# Reshaping a minibinder's interface with a NuiA-like protein

The starting design is a 92-residue helical minibinder that sits against a loop-rich surface of its target, the sugar-non-specific nuclease inhibitor NuiA-like protein from Pontibacter.

Target sequence: MDKALLQQELEKAAEGLLFMSETDAPLQFYYHETATAEPVDEELIATLAGKTAGKEVVTEDLTHFFRNMTNPHPDAGEEMLANAGKFQKLVATLQEHLTEVTVYKIQEQATKVLILGKTASGAIAGYETLVVET

Starting binder sequence: SRAYEILKRLVREFKEYMIEIAEEGVDENALDRVDDKLNELADKLLEEAGLTPDDPIFKDFDKRMNNLRRKFKEAAGSPGPVEILKQMFYNQ

Co-folded model of the target and the binder:
């Protein structure tokens, strides 16, 4: 799948959704073209997520990161329950088009979050969002 | 920064207060009590951190607190507000 089609599918899946924290934030398409001669591996992905000393970048499993969005309390309101289905589809869309999808959290006052996997062509793609939790 | 640490403490205090209200039982006065607490904690941040309302740290605090208030109001309209608030506030 080329970049344009991937972007369309990922943006469609994220349309109208906000990742809910103390500051609700949209999920913005992220794409990184790899250098022709460089291998794409987990070390490169961690570097792009801003890992410098290991303590500033934390990884998280994709389904665990989204657990409260995809699996809200059963008594939640209609909007939260409707968004749950959309988040489930968003996670499925990531897993359909990308491999090794991992969540990278760069710990600052507001945590920058990169949800990244590998494309079939070896590029790195997914979402960027912002999470604020105390 | 010192101001940001105070901000984090007060946000945590607000979340705990809203959980306590839900545990007592959400009544017709619950949102007013939440609003009073929000204003109290906003004044505390200004005083303890020596900020003005124009400071970016205070604007950040106000945005977080109003978003949390909105989530409380949404949960309060549901049959199980305590469990919903814990999921929203503590990722549980």
């Amino acid at each position: 799948m080329d970049k344009a089609l991937l972007q369309q599918e990922l943006e469609k899946a994220a349309e109208g959704l906000l990742f809910m924290s103390e500051t609700d934030a949209p999920l913005q398409f992220y794409y990184h073209e790899t250098a022709t001669a460089e291998p794409v591996d987990e070390e490169l992905i961690a570097t792009l997520a801003g890992k410098t000393a290991g303590k500033e970048v934390v990884t998280e499993d994709l389904t665990h990161f989204f657990r409260n969005m995809t699996n809200p309390h059963p008594d939640a309101g209609e909007e939260m329950l409707a968004n749950a289905g959309k988040f489930q589809k968003l996670v499925a869309t990531l897993q359909e088009h990308l491999t090794e999808v991992t969540v990278y959290k760069i710990q600052e006052q507001a945590t920058k979050v990169l949800i990244l996997g590998k494309t079939a062509s070896g590029a790195i793609a997914g979402y960027e969002t912002l999470v604020v939790e105390t | 920064s010192r101001a940001y640490e105070i901000l984090k403490r007060l946000v945590r205090e607000f979340k705990e207060y809203m959980i306590e209200i839900a545990e007592e039982g959400v009544d017709e006065n619950a949102l007013d009590r939440v609003d009073d607490k929000l204003n109290e904690l906003a004044d505390k941040l200004l005083e303890e951190a020596g900020l003005t309302p124009d400071d970016p740290i205070f604007k950040d605090f106000d945005k977080r607190m109003n978003n949390l208030r909105r989530k409380f109001k949404e949960a309060a309209g549901s049959p199980g507000p305590v469990e919903i608030l814990k999921q929203m506030f503590y990722n549980q």

The structures are models and the binding effects are computed estimates, none tested by experiment.

Binder helix 1 rests on target Q109 and T134. Helix 3 directs R64, R70 and K71 into salt bridges with target E22 and D24, while helix 4 and its flanking loops reach the target stretch from R67 to M80. Residues below belong to the binder unless marked as the target's.

## 1. V11I

V11I is predicted to strengthen binding and becomes the current lead. In helix 1, valine only grazes target E22 and T134, whereas isoleucine, one carbon larger, settles against T134, plausibly filling a gap. R64 also gains a hydrogen bond to target T134, although Y4 and N67 lose theirs to the target backbone.

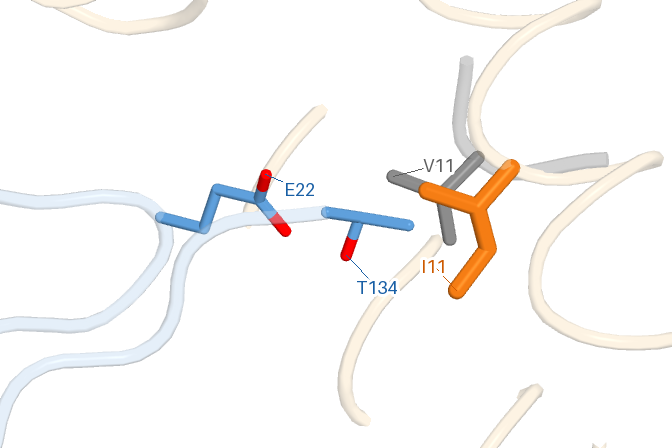
V11I beside target E22 and T134, with the old side chain gray, the new one orange and target residues blue. Only one of the repeated predictions is pictured each time, with dashes for its possible hydrogen bonds; the text follows the consensus of the predictions, so the two can differ.

## 2. K15Q+I84P

K15Q+I84P is a predicted loss. The variant cannot be placed reliably, so its contacts are unknown. Glutamine lacks the charge behind the salt bridge from K15 to target E22, and proline could distort helix 4 where I84 meets target A76. Either might be responsible.

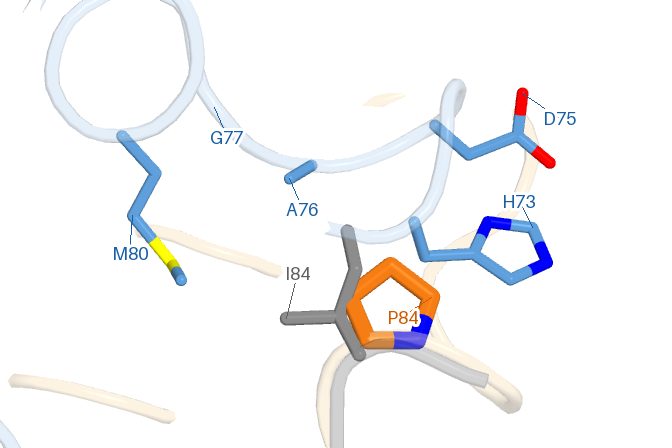
I84P with target H73, D75, A76, G77 and M80.

## 3. Y4L+G80A+F89L

Y4L+G80A+F89L is predicted to be harmless but brings no gain, and is not kept. The loop alanine adds packing against target H73, while L4 gives up most of tyrosine's contact with target Q109 and L89 loses a marginal touch on target E22. These effects may cancel, or each may matter little.

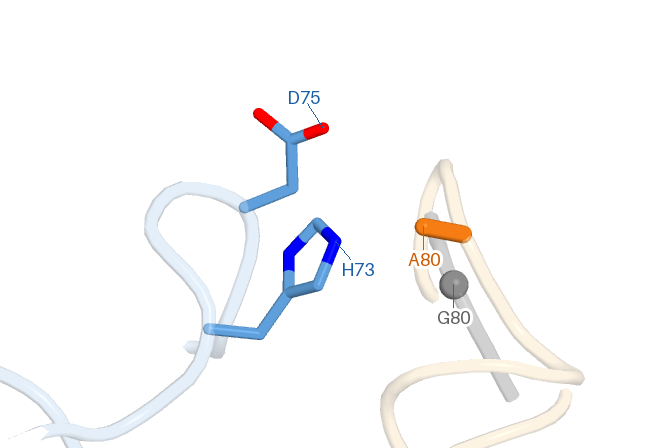
G80A near target H73 and D75.

## 4. Y4I+I84L

By the score, Y4I+I84L is inferior to the current lead. I4 still lies against target Q109, and L84 reaches target D75 as well as A76. L68 and K71 stop packing against target E22, but that also happens in the neutral third variant, so the contacts offer no clear explanation.

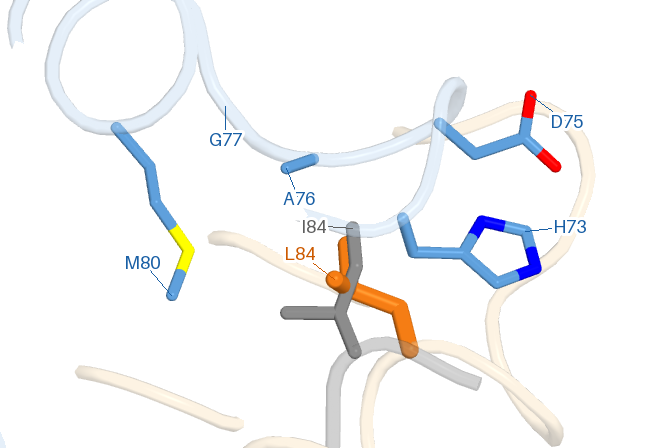
I84L among target H73, D75, A76, G77 and M80.

## 5. Y4P+R12N

Together, Y4P+R12N are predicted to weaken binding. Proline loses the contact with target Q109, and the short asparagine scarcely reaches target T134, whose backbone also loses its hydrogen bond from K15. Helix 1 seems to loosen its hold, though the two changes cannot be separated.

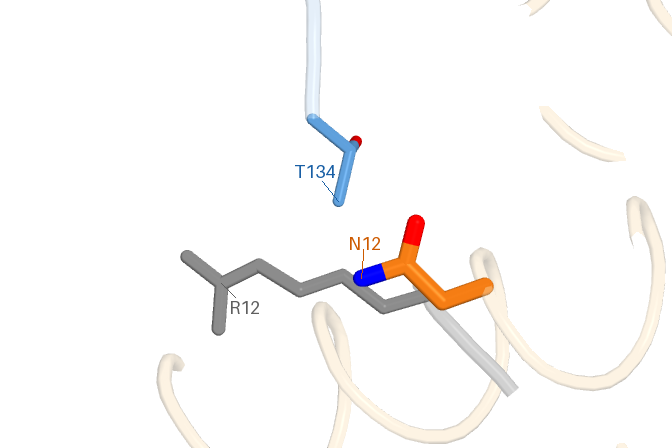
R12N next to target T134.

## 6. Q87F

Q87F alone is predicted to be harmful. This helix 4 glutamine rests against target N68, and with phenylalanine no dependable binding arrangement emerges. A bulky ring that cannot replace an amide's hydrogen bonding may be a poor match for this largely polar patch.

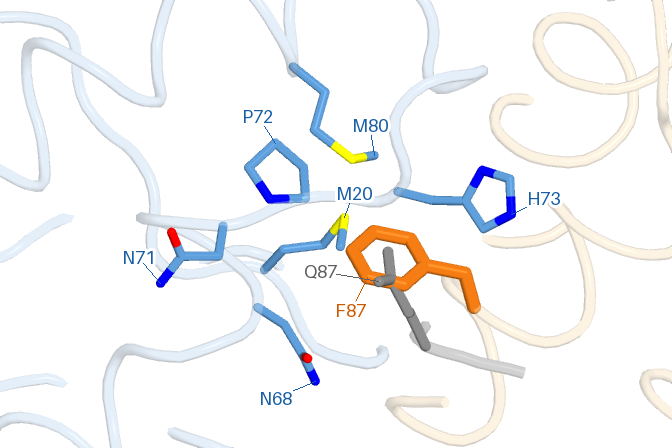
Q87F with target M20, N68, N71, P72, H73 and M80.

## 7. R12A+R70K+S78G

R12A+R70K+S78G gives a predicted loss, and the binder's placement is uncertain. Alanine removes the long side chain lying against target T134. Lysine keeps the charge with which R70 pairs with target D24 but alters its geometry, and glycine may loosen the loop skimming target D75 to G77. No single cause can be assigned.

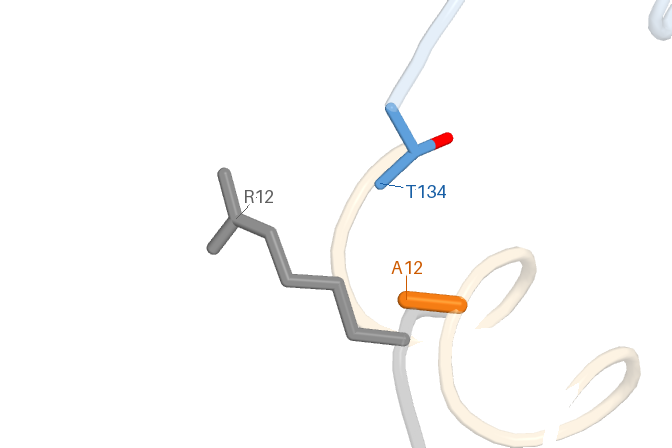
R12A beside target T134.

## 8. M88L+N91Q

M88L+N91Q is a predicted gain, and both changes join V11I in the current lead. Where methionine only brushes the target, L88 in helix 4 packs against target M20 and forms a backbone-to-backbone hydrogen bond with target E22. In the final loop, Q91 trades hydrogen bonds to the side chains of target R67 and N68 for one to the backbone of target M20. A snugger hydrophobic fit and a longer amide may outweigh the loss of R64's salt bridge with target E22.

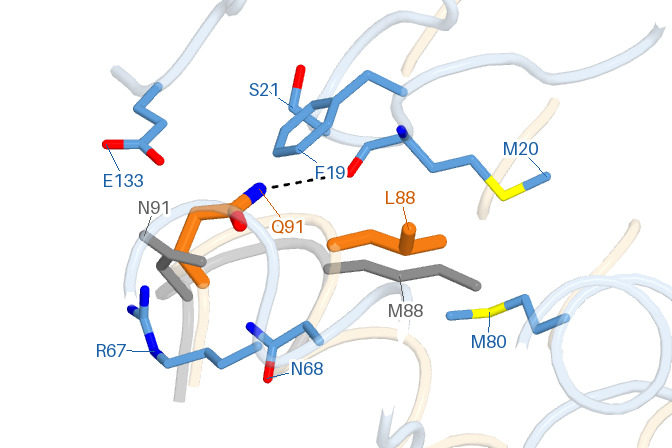
M88L and N91Q with target F19, M20, S21, R67, N68, M80 and E133.

## 9. E83P+Q91N

E83P+Q91N is inferior by the score. N91 hydrogen bonds to target N68 and E133, but the bond to target M20 disappears, as do both of L88's new contacts. Proline still touches target H73, yet could disturb helix 4. Recovering R64's salt bridge is apparently not enough to compensate.

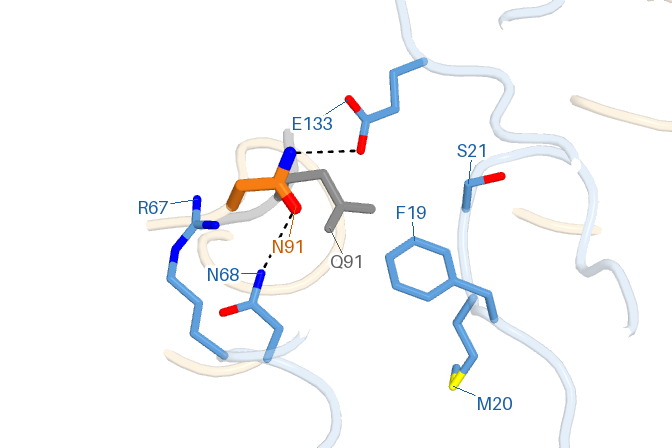
Q91N with target F19, M20, S21, R67, N68 and E133.

## 10. S78Q+L88F

S78Q+L88F is predicted to weaken binding greatly. The loop glutamine gains contact with target G77, and F88 still meets target M20, but its backbone hydrogen bond with target E22 is gone. The larger ring may hold the backbones apart, though S78Q could share the blame.

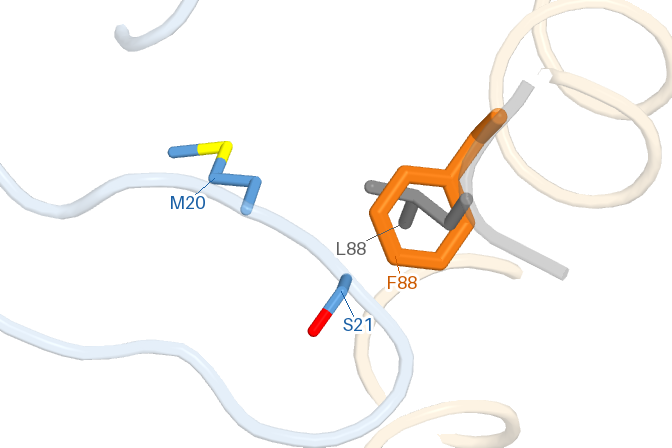
L88F beside target M20 and S21.

## 11. Y4K+L88M

A large predicted loss follows Y4K+L88M. Lysine retains neither tyrosine's packing nor its hydrogen bond at target Q109. Methionine merely grazes target M80, giving up leucine's contacts with target M20 and E22. Two separate footholds go at once, which may explain the size of the drop.

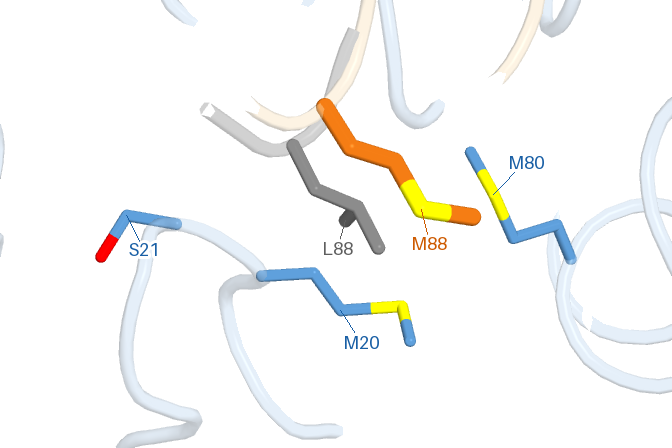
L88M with target M20, S21 and M80.

## 12. R64L

R64L is predicted to be very harmful. Leucine in helix 3 packs against target E22, T23 and V132 but cannot make arginine's hydrogen bond to target T134, and K8 and K15 lose their packing there too. Putting a nonpolar group in place of a positive one beside an acidic residue probably costs more than the added packing returns.

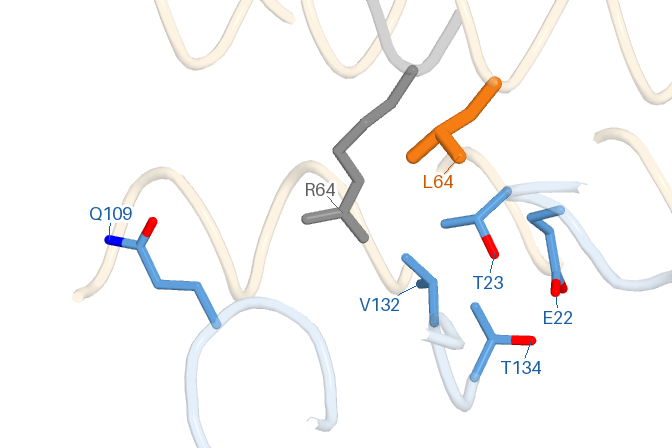
R64L among target E22, T23, Q109, V132 and T134.

## 13. T52S+E83V

T52S+E83V is superior by the score, and both changes are carried forward. Loop position 52 has no stable target contact before or after. V83 lies against target H73 as glutamate does, and P79 regains contact with target D75. Removing a negative charge near that aspartate may help, but an indirect effect of T52S remains possible.

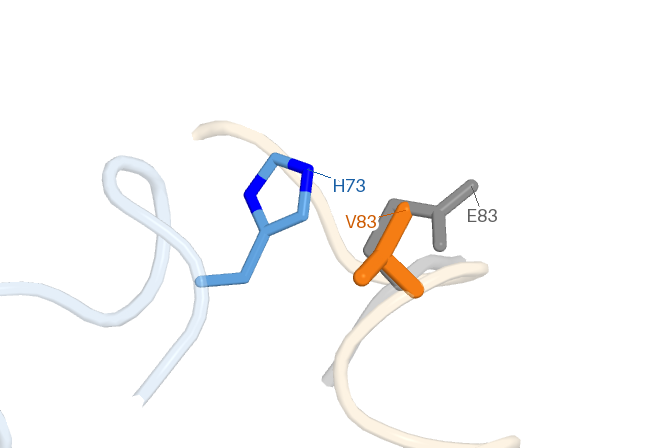
E83V next to target H73.

## 14. L45V+D60E+I84T

L45V+D60E+I84T is predicted to be helpful and becomes the current lead. Position 45 in helix 2 stays off the interface, and position 60 in helix 3 still only skims target Q109. T84 replaces packing against target A76 with a hydrogen bond to the backbone of target G77. A small hydroxyl side chain suits an exposed loop backbone, making this an attractive explanation, though it is not tested alone.

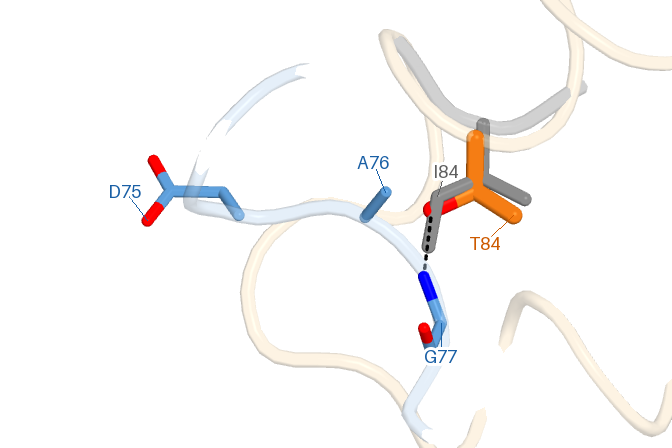
I84T with target D75, A76 and G77.

## 15. R64F

R64F is predicted to weaken binding sharply. Like leucine, phenylalanine lies against target E22, T23 and V132 and forfeits the hydrogen bond to target T134. This time helix 1 keeps its contacts, supporting the inference that arginine's own charge or hydrogen bonding matters.

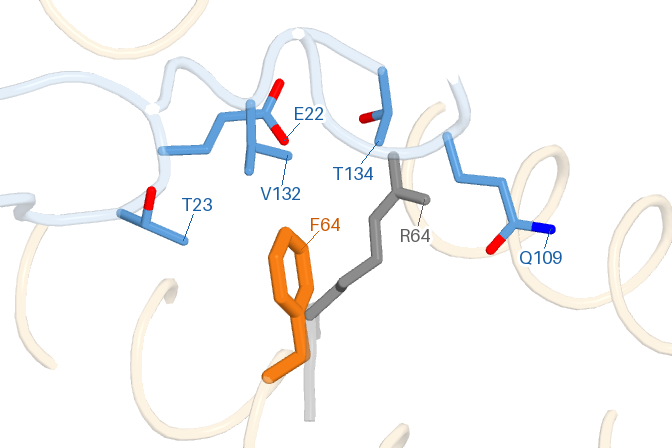
R64F among target E22, T23, Q109, V132 and T134.

## 16. L68F+F89Q

L68F+F89Q is far inferior by the score and yields no trustworthy model of the complex. In the current lead, L68 in helix 3 rests against target E22, while F89 in helix 4 hardly reaches the target. A ring at 68 might crowd the interface, or glutamine at 89 might upset the binder's own packing.

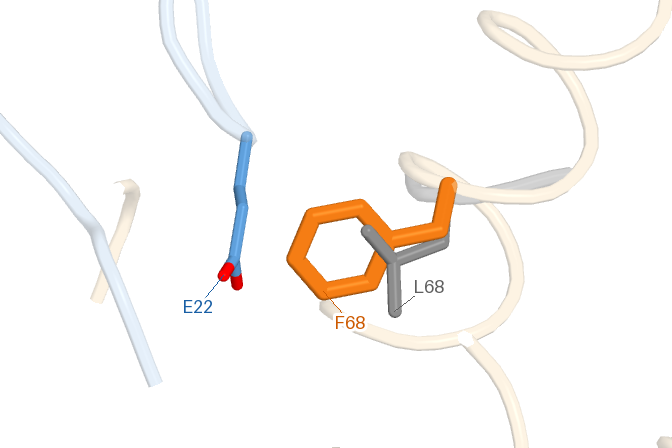
L68F near target E22, with the variant laid onto the earlier design's pose.

## The final design and what the target favors

Variant 14 is the best overall, carrying V11I+L45V+T52S+D60E+E83V+I84T+M88L+N91Q. It is far superior to the start by the score, and its interface is predicted with confidence.

Final binder sequence: SRAYEILKRLIREFKEYMIEIAEEGVDENALDRVDDKLNELADKVLEEAGLSPDDPIFKEFDKRMNNLRRKFKEAAGSPGPVVTLKQLFYQQ

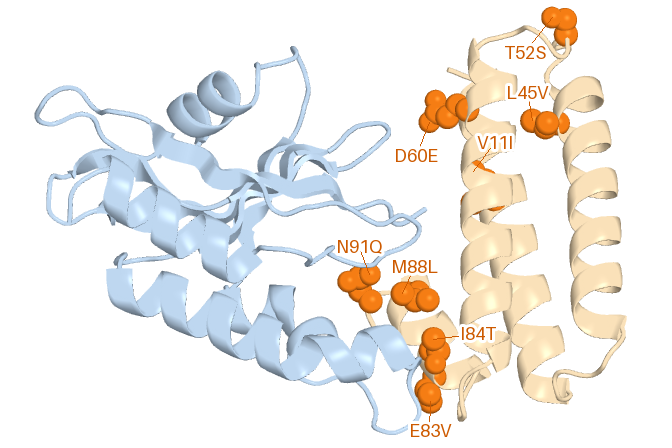
The final complex, with the target pale blue, the binder pale orange and side chains that differ from the start as orange spheres.

The predictions favor positive side chains facing the target's acidic loop and C-terminus. K15 pairs with target E22 and K71 with target D24, while R64 hydrogen bonds to target T134, around which K8, I11 and R12 pack. Single changes support isoleucine at 11, arginine at 64 and glutamine at 87, which bonds to the backbone of target H73.

Around helix 4, combined changes suggest a preference for compact side chains and hydrogen bonds to the target backbone: valine at 83 against target H73 and D75, threonine at 84 bonding to target G77, and leucine at 88 against target M20 and M80. Glutamine at 91 accompanies that leucine, although in the final model it holds target R67 and N68 through its own backbone.

The predictions argue against hydrophobic replacements at 64 and phenylalanine at 87 and, less directly, against phenylalanine at 68 or 88 and proline in the contacting helices. Extra packing appears worthwhile where it preserves the binder's key charged and polar side chains.